User: The target is a protein-tyrosine-phosphatase from an unclassified Vibrio.

Target sequence: MFEKILVVCTGNICRSPFGEALLKKLKPELDVSSAGVGVESNKLAGLPADAMAVKVAAQYGVDISGHRSRQITQGDIDAVDVILVMERKHIDQLCELFPLARSKTILFGHWVGISTIDDPFRQGEAAFEHSFSLIENAAEAWKRKLS

Starting minibinder: DDEYIRRAARLYRRLRRLAERIEKKSGGKLKSALKKIIRKVLKKYEKVKKMLEKALKKKSKKSDSDDDEDEIQDLTFAIIEARANSRYFRRILQ

Here is the predicted structure of the unmutated complex.
Amino acid sequence: MFEKILVVCTGNICRSPFGEALLKKLKPELDVSSAGVGVESNKLAGLPADAMAVKVAAQYGVDISGHRSRQITQGDIDAVDVILVMERKHIDQLCELFPLARSKTILFGHWVGISTIDDPFRQGEAAFEHSFSLIENAAEAWKRKLS
Amino acid sequence: DDEYIRRAARLYRRLRRLAERIEKKSGGKLKSALKKIIRKVLKKYEKVKKMLEKALKKKSKKSDSDDDEDEIQDLTFAIIEARANSRYFRRILQ
């Protein structure tokens, strides 16, 4: 039923590449991608996932070392069935840029009662482990909802 | 208001499951008479989907609380599910 999923965070170098990879692993029939709302403003376009993100993602059996950060576009909004975001502020940012995104956008943590999956960038390995554990829990719930 | 939306979403899911069971029994071919019934159900569903979209727009303008956000997220998922299921119905009518 669902076909195309977009996972979104700010920089597309930590949280959303991991969420993408986990959902691909759990639901390989889905077309899952990721992007960021602040990639251009933070000058991250084309950069790989953060080294700590790669390290911690490997602990979950997923390899994000081939990922390249990209800015979300109107074409992404039009193409996907569901947009999954890490924080409430991402909803606000998306709706300001793309008003029609509102009816496609849900918090990644919604089904597990988590409103914010914090940005672990430059906060150390423990912060990555915490945020990634939340993403993993949320992805398992989405596996069931996306059936 | 929220109860109405939840009932509409449940009805839609029940109708989708029925169509899937019928398609399985027919080996992927649907008889003309059954397709007419599915078309009528799809039309009613499109009306309910539009009502859900209007409700989301209205609630999004009123709300900034965490409790309202959960409600908005549930409504948003109902709309997303409705879109995916409408695509499915249109495909099986081909």
């Amino acid at each position: 039923m669902f076909e195309k999923i977009l996972v979104v965070c700010t920089g597309n170098i930590c949280r959303s590449p991991f969420g993408e990879a986990l959902l691909k692993k759990l639901k390989p029939e889905l077309d899952v991608s990721s992007a960021g709302v602040g990639v251009e403003s933070n000058k991250l376009a084309g950069l790989p996932a953060d080294a700590m993100a790669v390290k911690v993602a490997a602990q979950y059996g997923v390899d994000i070392s081939g990922h390249r950060s990209r800015q979300i576009t109107q074409g992404d909004i039009d193409a996907v069935d569901v947009i999954l975001v890490m924080e409430r502020k991402h909803i606000d940012q998306l709706c300001e840029l793309f008003p029609l995104a509102r009816s496609k956008t849900i918090l990644f943590g919604h089904w597990v009662g988590i409103s914010t999956i914090d940005d672990p960038f430059r906060q150390g390995e423990a912060a990555f482990e915490h945020s990634f554990s939340l993403i993993e829990n949320a992805a398992e719930a989405w596996k069931r909802k996306l059936s | 208001d929220d109860e109405y939306i939840r009932r509409a979403a449940r009805l839609y899911r029940r109708l989708r499951r029925l169509a899937e069971r019928i398609e399985k029994k027919s080996g992927g071919k649907l008889k003309s008479a059954l397709k007419k019934i599915i078309r009528k159900v799809l039309k009613k569903y499109e009306k309910v989907k539009k009502m859900l979209e209007k409700a989301l727009k209205k609630k999004s303008k009123k709300s900034d609380s965490d409790d309202d956000e959960d409600e908005i997220q549930d409504l948003t998922f109902a709309i997303i599910e409705a879109r995916a299921n409408s695509r499915y119905f249109r495909r099986i009518l081909q």

All structures and outcomes here are computed by a predictive model rather than measured.

Would E69A+N85Q be expected to raise or lower binding?

Advisor: Neither; binding likely stays unchanged, so the parent sequence stands. On the binder's third helix, Ala69 gives up a salt bridge to target Arg88, while Gln85 settles against target Met1. The bridge may be dispensable, or the changes may offset each other.

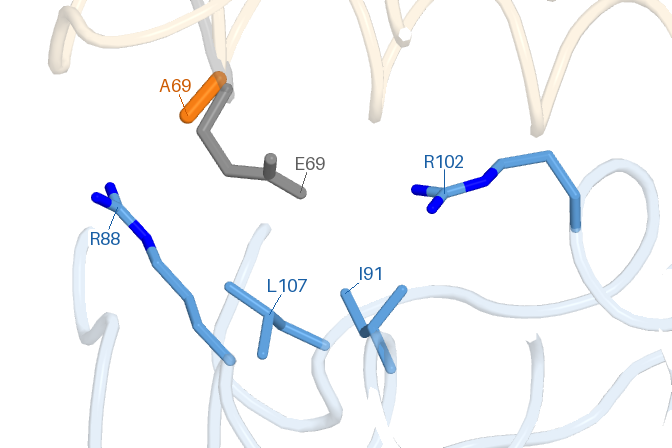
E69A near target Arg88, with the old side chain gray, the new one orange and target residues blue. In every panel, a dashed line is a polar contact in that particular model; a bond that most other predictions lack is treated as absent in the text.

User: Does Q73M+R87Q favour or disfavour binding?

Advisor: It is predicted to do neither, and is not kept. Met73 still touches target Ile106, Leu107 and His110 but lacks glutamine's hydrogen bond to the Leu107 backbone. Gln87 loses arginine's links to target Met1, Glu3 and Asp81, so those polar contacts seem nonessential here.

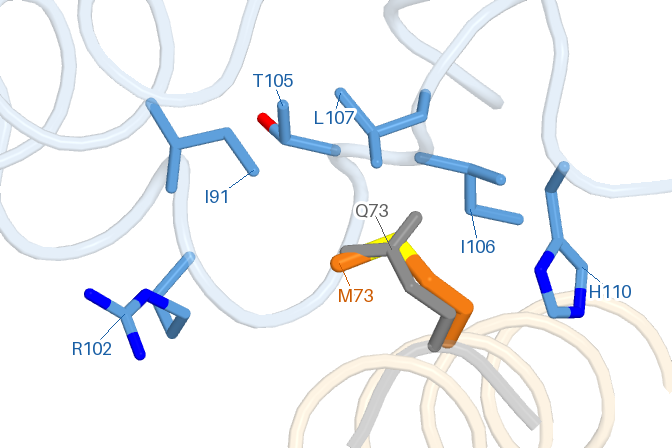
Q73M beside target Ile106, Leu107 and His110.

User: Which direction does binding move with Q73M+R83Q?

Advisor: Downward, in the prediction, so the parent sequence stays. Met73 behaves as before, while Gln83 loses arginine's hydrogen bonds to the backbone and side chain of target Ser103. Since Q73M is tolerated in the previous trial, losing binder Arg83 is the likelier cause.

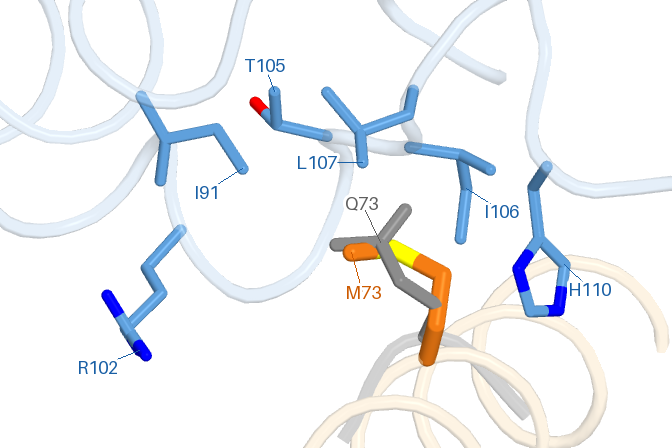
Q73M with target Arg102, Ile106, Leu107 and His110.

User: Does I80Y+N85K sacrifice binding strength?

Advisor: Yes, predicted strength falls sharply, and both swaps are dropped. Binder Ile80 nestles among target Phe2, Val82, Lys104 and Ile106. Tyrosine keeps Val82 but otherwise meets target Glu3, Asp81 and Leu146, and binder Arg83 lets go of target Ser103. The ring may be too bulky, though Lys85, which finds no lasting partner, could contribute.

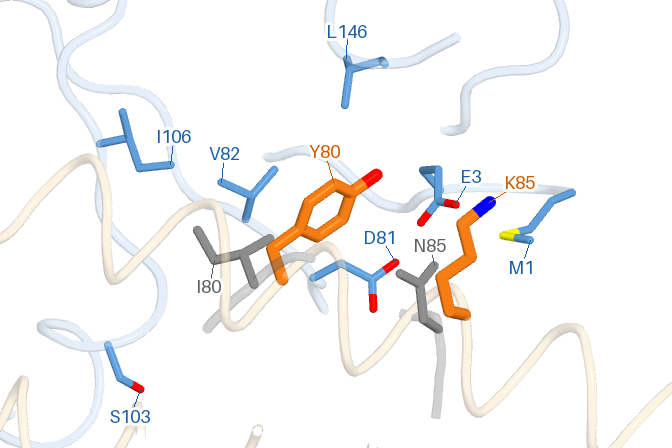
I80Y+N85K with target Met1, Glu3, Asp81, Val82 and Leu146.

User: Would D70T+Y88M make a stronger or weaker candidate?

Advisor: Neither; it is modelled as equivalent and is not adopted. Binder position 70 only grazes target His110 with either side chain. Met88 loses the tyrosine's contact with target Met1, suggesting that this contact matters little.

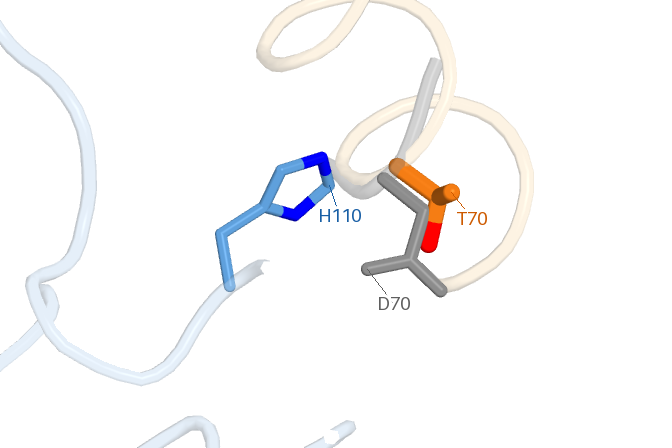
D70T near target His110.

User: How does L56M+Q73E affect affinity?

Advisor: Predicted affinity decreases, so the parent sequence is retained. Met56, on the binder's second helix, rests against target Ser103 as leucine does. Glu73 keeps the hydrogen bond to target Leu107, packs less against it, and adds a salt bridge to target Arg102. These contacts do not readily explain the decline.

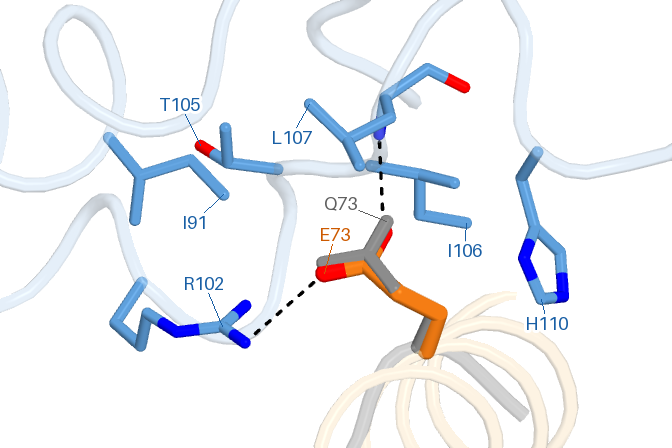
Q73E among target Arg102, Ile106, Leu107 and His110.

User: Should S60W+Q73D raise or lower binding relative to the parent sequence?

Advisor: Raise it, the prediction says, and this becomes the parent sequence. On the second helix, Trp60 trades serine's hydrogen bond to target Arg102 for packing against that arginine and target Ile91. Asp73 gives up glutamine's contacts with target Ile106 and Leu107 but forms salt bridges with target Arg88 and Arg102. A broad ring and a negative charge plausibly suit this partly greasy, positively charged patch, though neither swap can be credited alone.

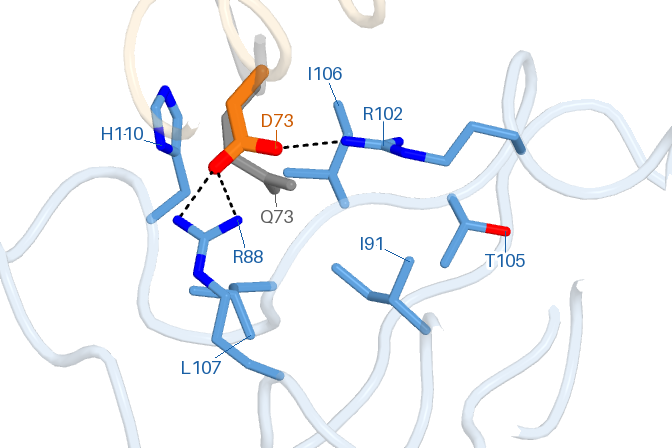
Q73D with target Arg88, Arg102 and His110.

User: Is D74I+Y88K favourable or unfavourable for binding?

Advisor: Strongly unfavourable, as modelled, and it is discarded. Ile74 loses aspartate's faint contact with target His110, and Lys88 only brushes target Met1. Binder Arg87 also loses its hydrogen bond to target Met1 and its salt bridge to target Glu3. Similar losses are tolerated earlier, so the size of this drop is unexplained.

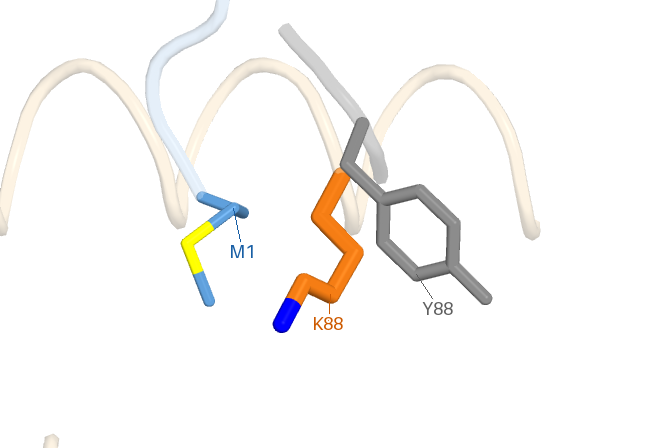
Y88K near target Met1.

User: Which way does binding go with Y4L+I80V?

Advisor: Upward, by prediction, so both swaps join the parent sequence. Position 4, on the binder's first helix, has no stable target contact either way. Val80 keeps isoleucine's contacts with target Phe2, Val82 and Lys104, and binder Asn85 gains a hydrogen bond to the backbone of target Met1. The smaller side chain may seat the helix better, but an indirect effect of Leu4 is also possible.

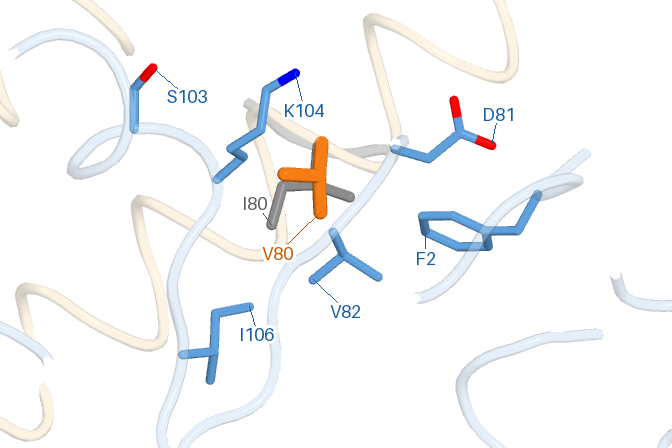
I80V among target Phe2, Val82 and Lys104.

User: Does R16K+D64K cost any binding strength?

Advisor: No, computed strength is preserved, and the parent sequence is unchanged. Binder position 16 lies in the first helix and position 64 in a loop. Neither engages the target before or after, which probably explains why even a charge reversal is tolerated.

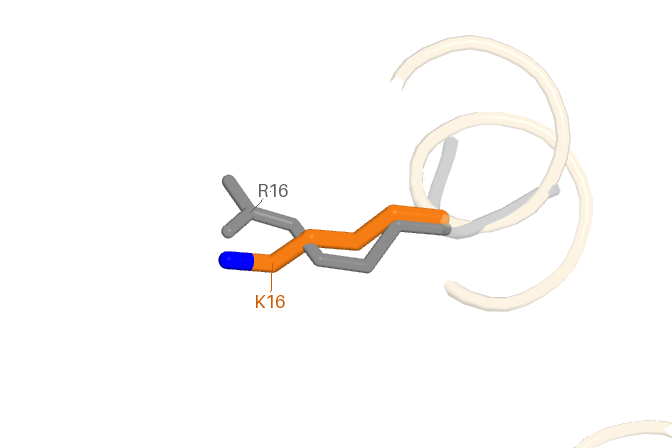
R16K, with no target residue close enough to be drawn.

User: Is the E69R+Y88A variant a stronger or weaker candidate?

Advisor: Neither; it is predicted to be comparable and is not carried forward. Arg69 puts a positive charge beside target Arg88, whose salt bridges to binder positions 69 and 73 both disappear. Ala88 hardly reaches target Met1. The apparent repulsion has surprisingly little effect.

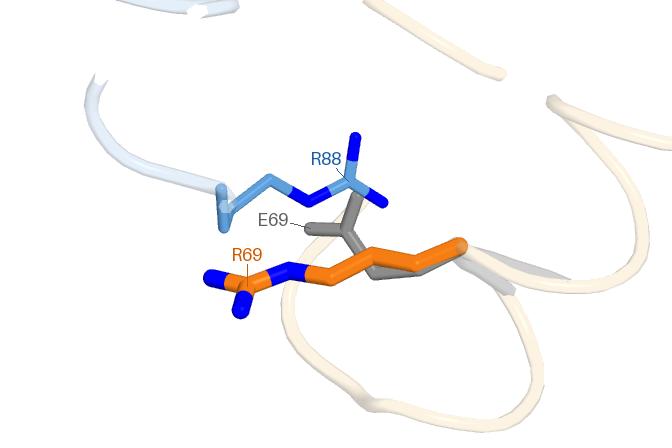
E69R beside target Arg88.

User: What does L56S+E69Q do to affinity?

Advisor: Expected affinity decreases greatly, so neither swap is kept. Ser56 loses leucine's contact with target Ser103, and Gln69 touches target Arg88 and Leu107 without a salt bridge. Binder Asp73 also loses its bridges to target Arg88 and Arg102, although new polar contacts form elsewhere. Because position 69 accepts alanine and arginine in other trials, losing Leu56 is the more plausible cause.

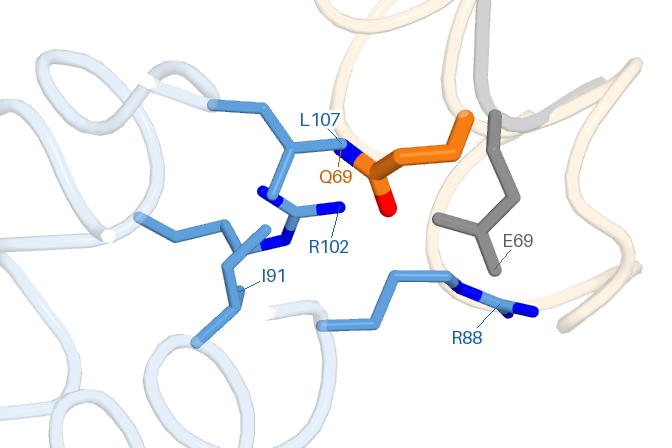
E69Q with target Arg88, Arg102 and Leu107.

User: Would E69D+D74N be expected to raise or lower binding?

Advisor: Neither; binding likely holds level, and the parent sequence stays. Asp69 preserves the salt bridge to target Arg88 and adds a backbone hydrogen bond with it. Asn74 keeps the hydrogen bond to target His110, which apparently needs no negative charge.

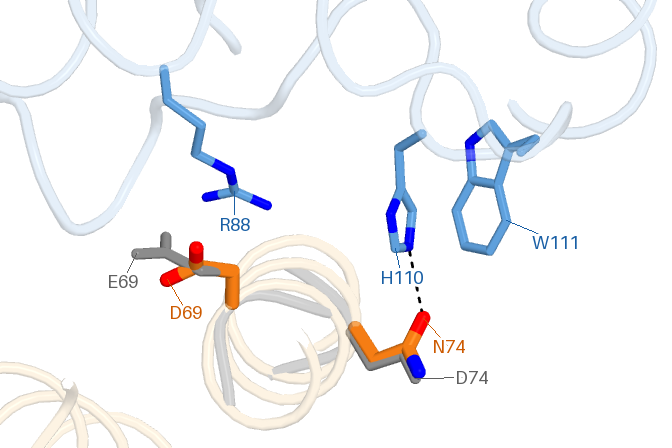
E69D+D74N with target Arg88, His110 and Trp111.

User: Does D73E+D74E help or hinder binding?

Advisor: It does neither in the model, and is set aside. Glu73 keeps the bridge to target Arg102 and loses the one to target Arg88, but gains packing and a backbone hydrogen bond at target Leu107. Glu74 loses its hydrogen bond to target His110. The gains and losses may cancel.

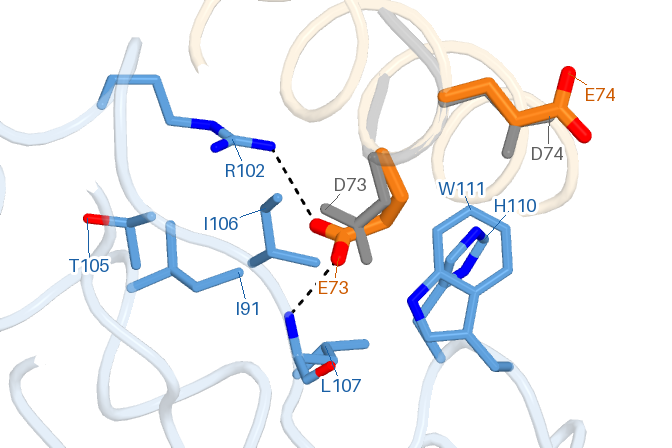
D73E+D74E with target Arg102, Leu107 and His110.

User: In which direction does F77W+A84D move binding?

Advisor: Steeply downward, according to the prediction, so it is rejected. Trp77 meets the same target residues as phenylalanine: Phe2, Ile106, Trp111, Trp142 and Lys145. Asp84 stays against target Met1 and Phe2 and hydrogen bonds to the Met1 backbone, while binder Asn85 loses that bond and binder Arg87 parts from target Glu3. Crowding by the larger ring, or a charge against nonpolar groups, could be responsible.

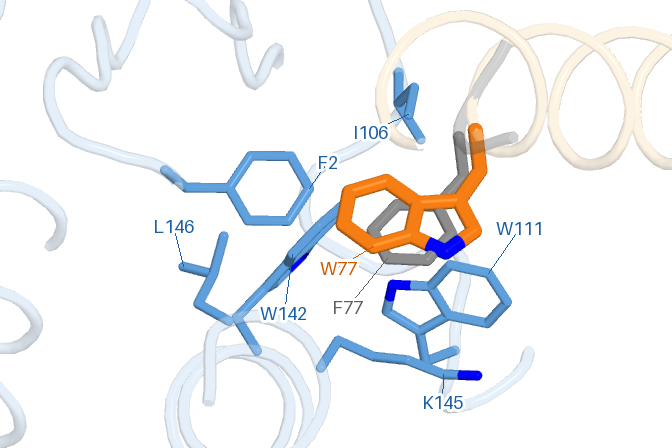
F77W among target Phe2, Ile106, Trp111, Trp142 and Lys145.

User: Which design is best overall, and what does this target want from a binder?

Advisor: The best carries Y4L+S60W+Q73D+I80V. It is predicted to bind far better than the start, with a confidently modelled interface.

Final sequence: DDELIRRAARLYRRLRRLAERIEKKSGGKLKSALKKIIRKVLKKYEKVKKMLEKALKKKWKKSDSDDDEDEIDDLTFAIVEARANSRYFRRILQ

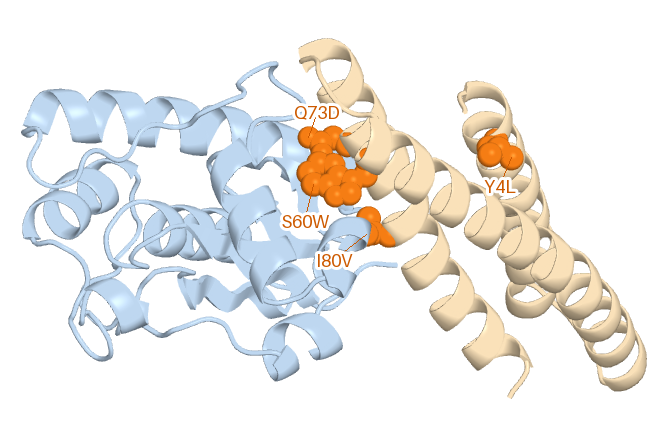
The whole final complex, with the target pale blue, the binder pale orange and side chains that differ from the start as orange spheres.

The predictions favour a third helix with a snug nonpolar centre: binder Phe77 against the target's aromatic cluster, with compact Val80 and Ala84 beside target Phe2. They also favour Trp60 together with an acidic residue at binder position 73, both engaging target Arg102. At target Ser103, they point to keeping the binder's nonpolar Leu56 and hydrogen-bonding Arg83. Binder position 69 appears permissive, and position 74 accepts several polar side chains.

Since every trial pairs swaps, these individual preferences are inferences. The predictions argue against bulkier rings at binder positions 77 and 80, a charge at 84, a small polar residue at 56, glutamine at 83, and the pairs D74I+Y88K and L56M+Q73E.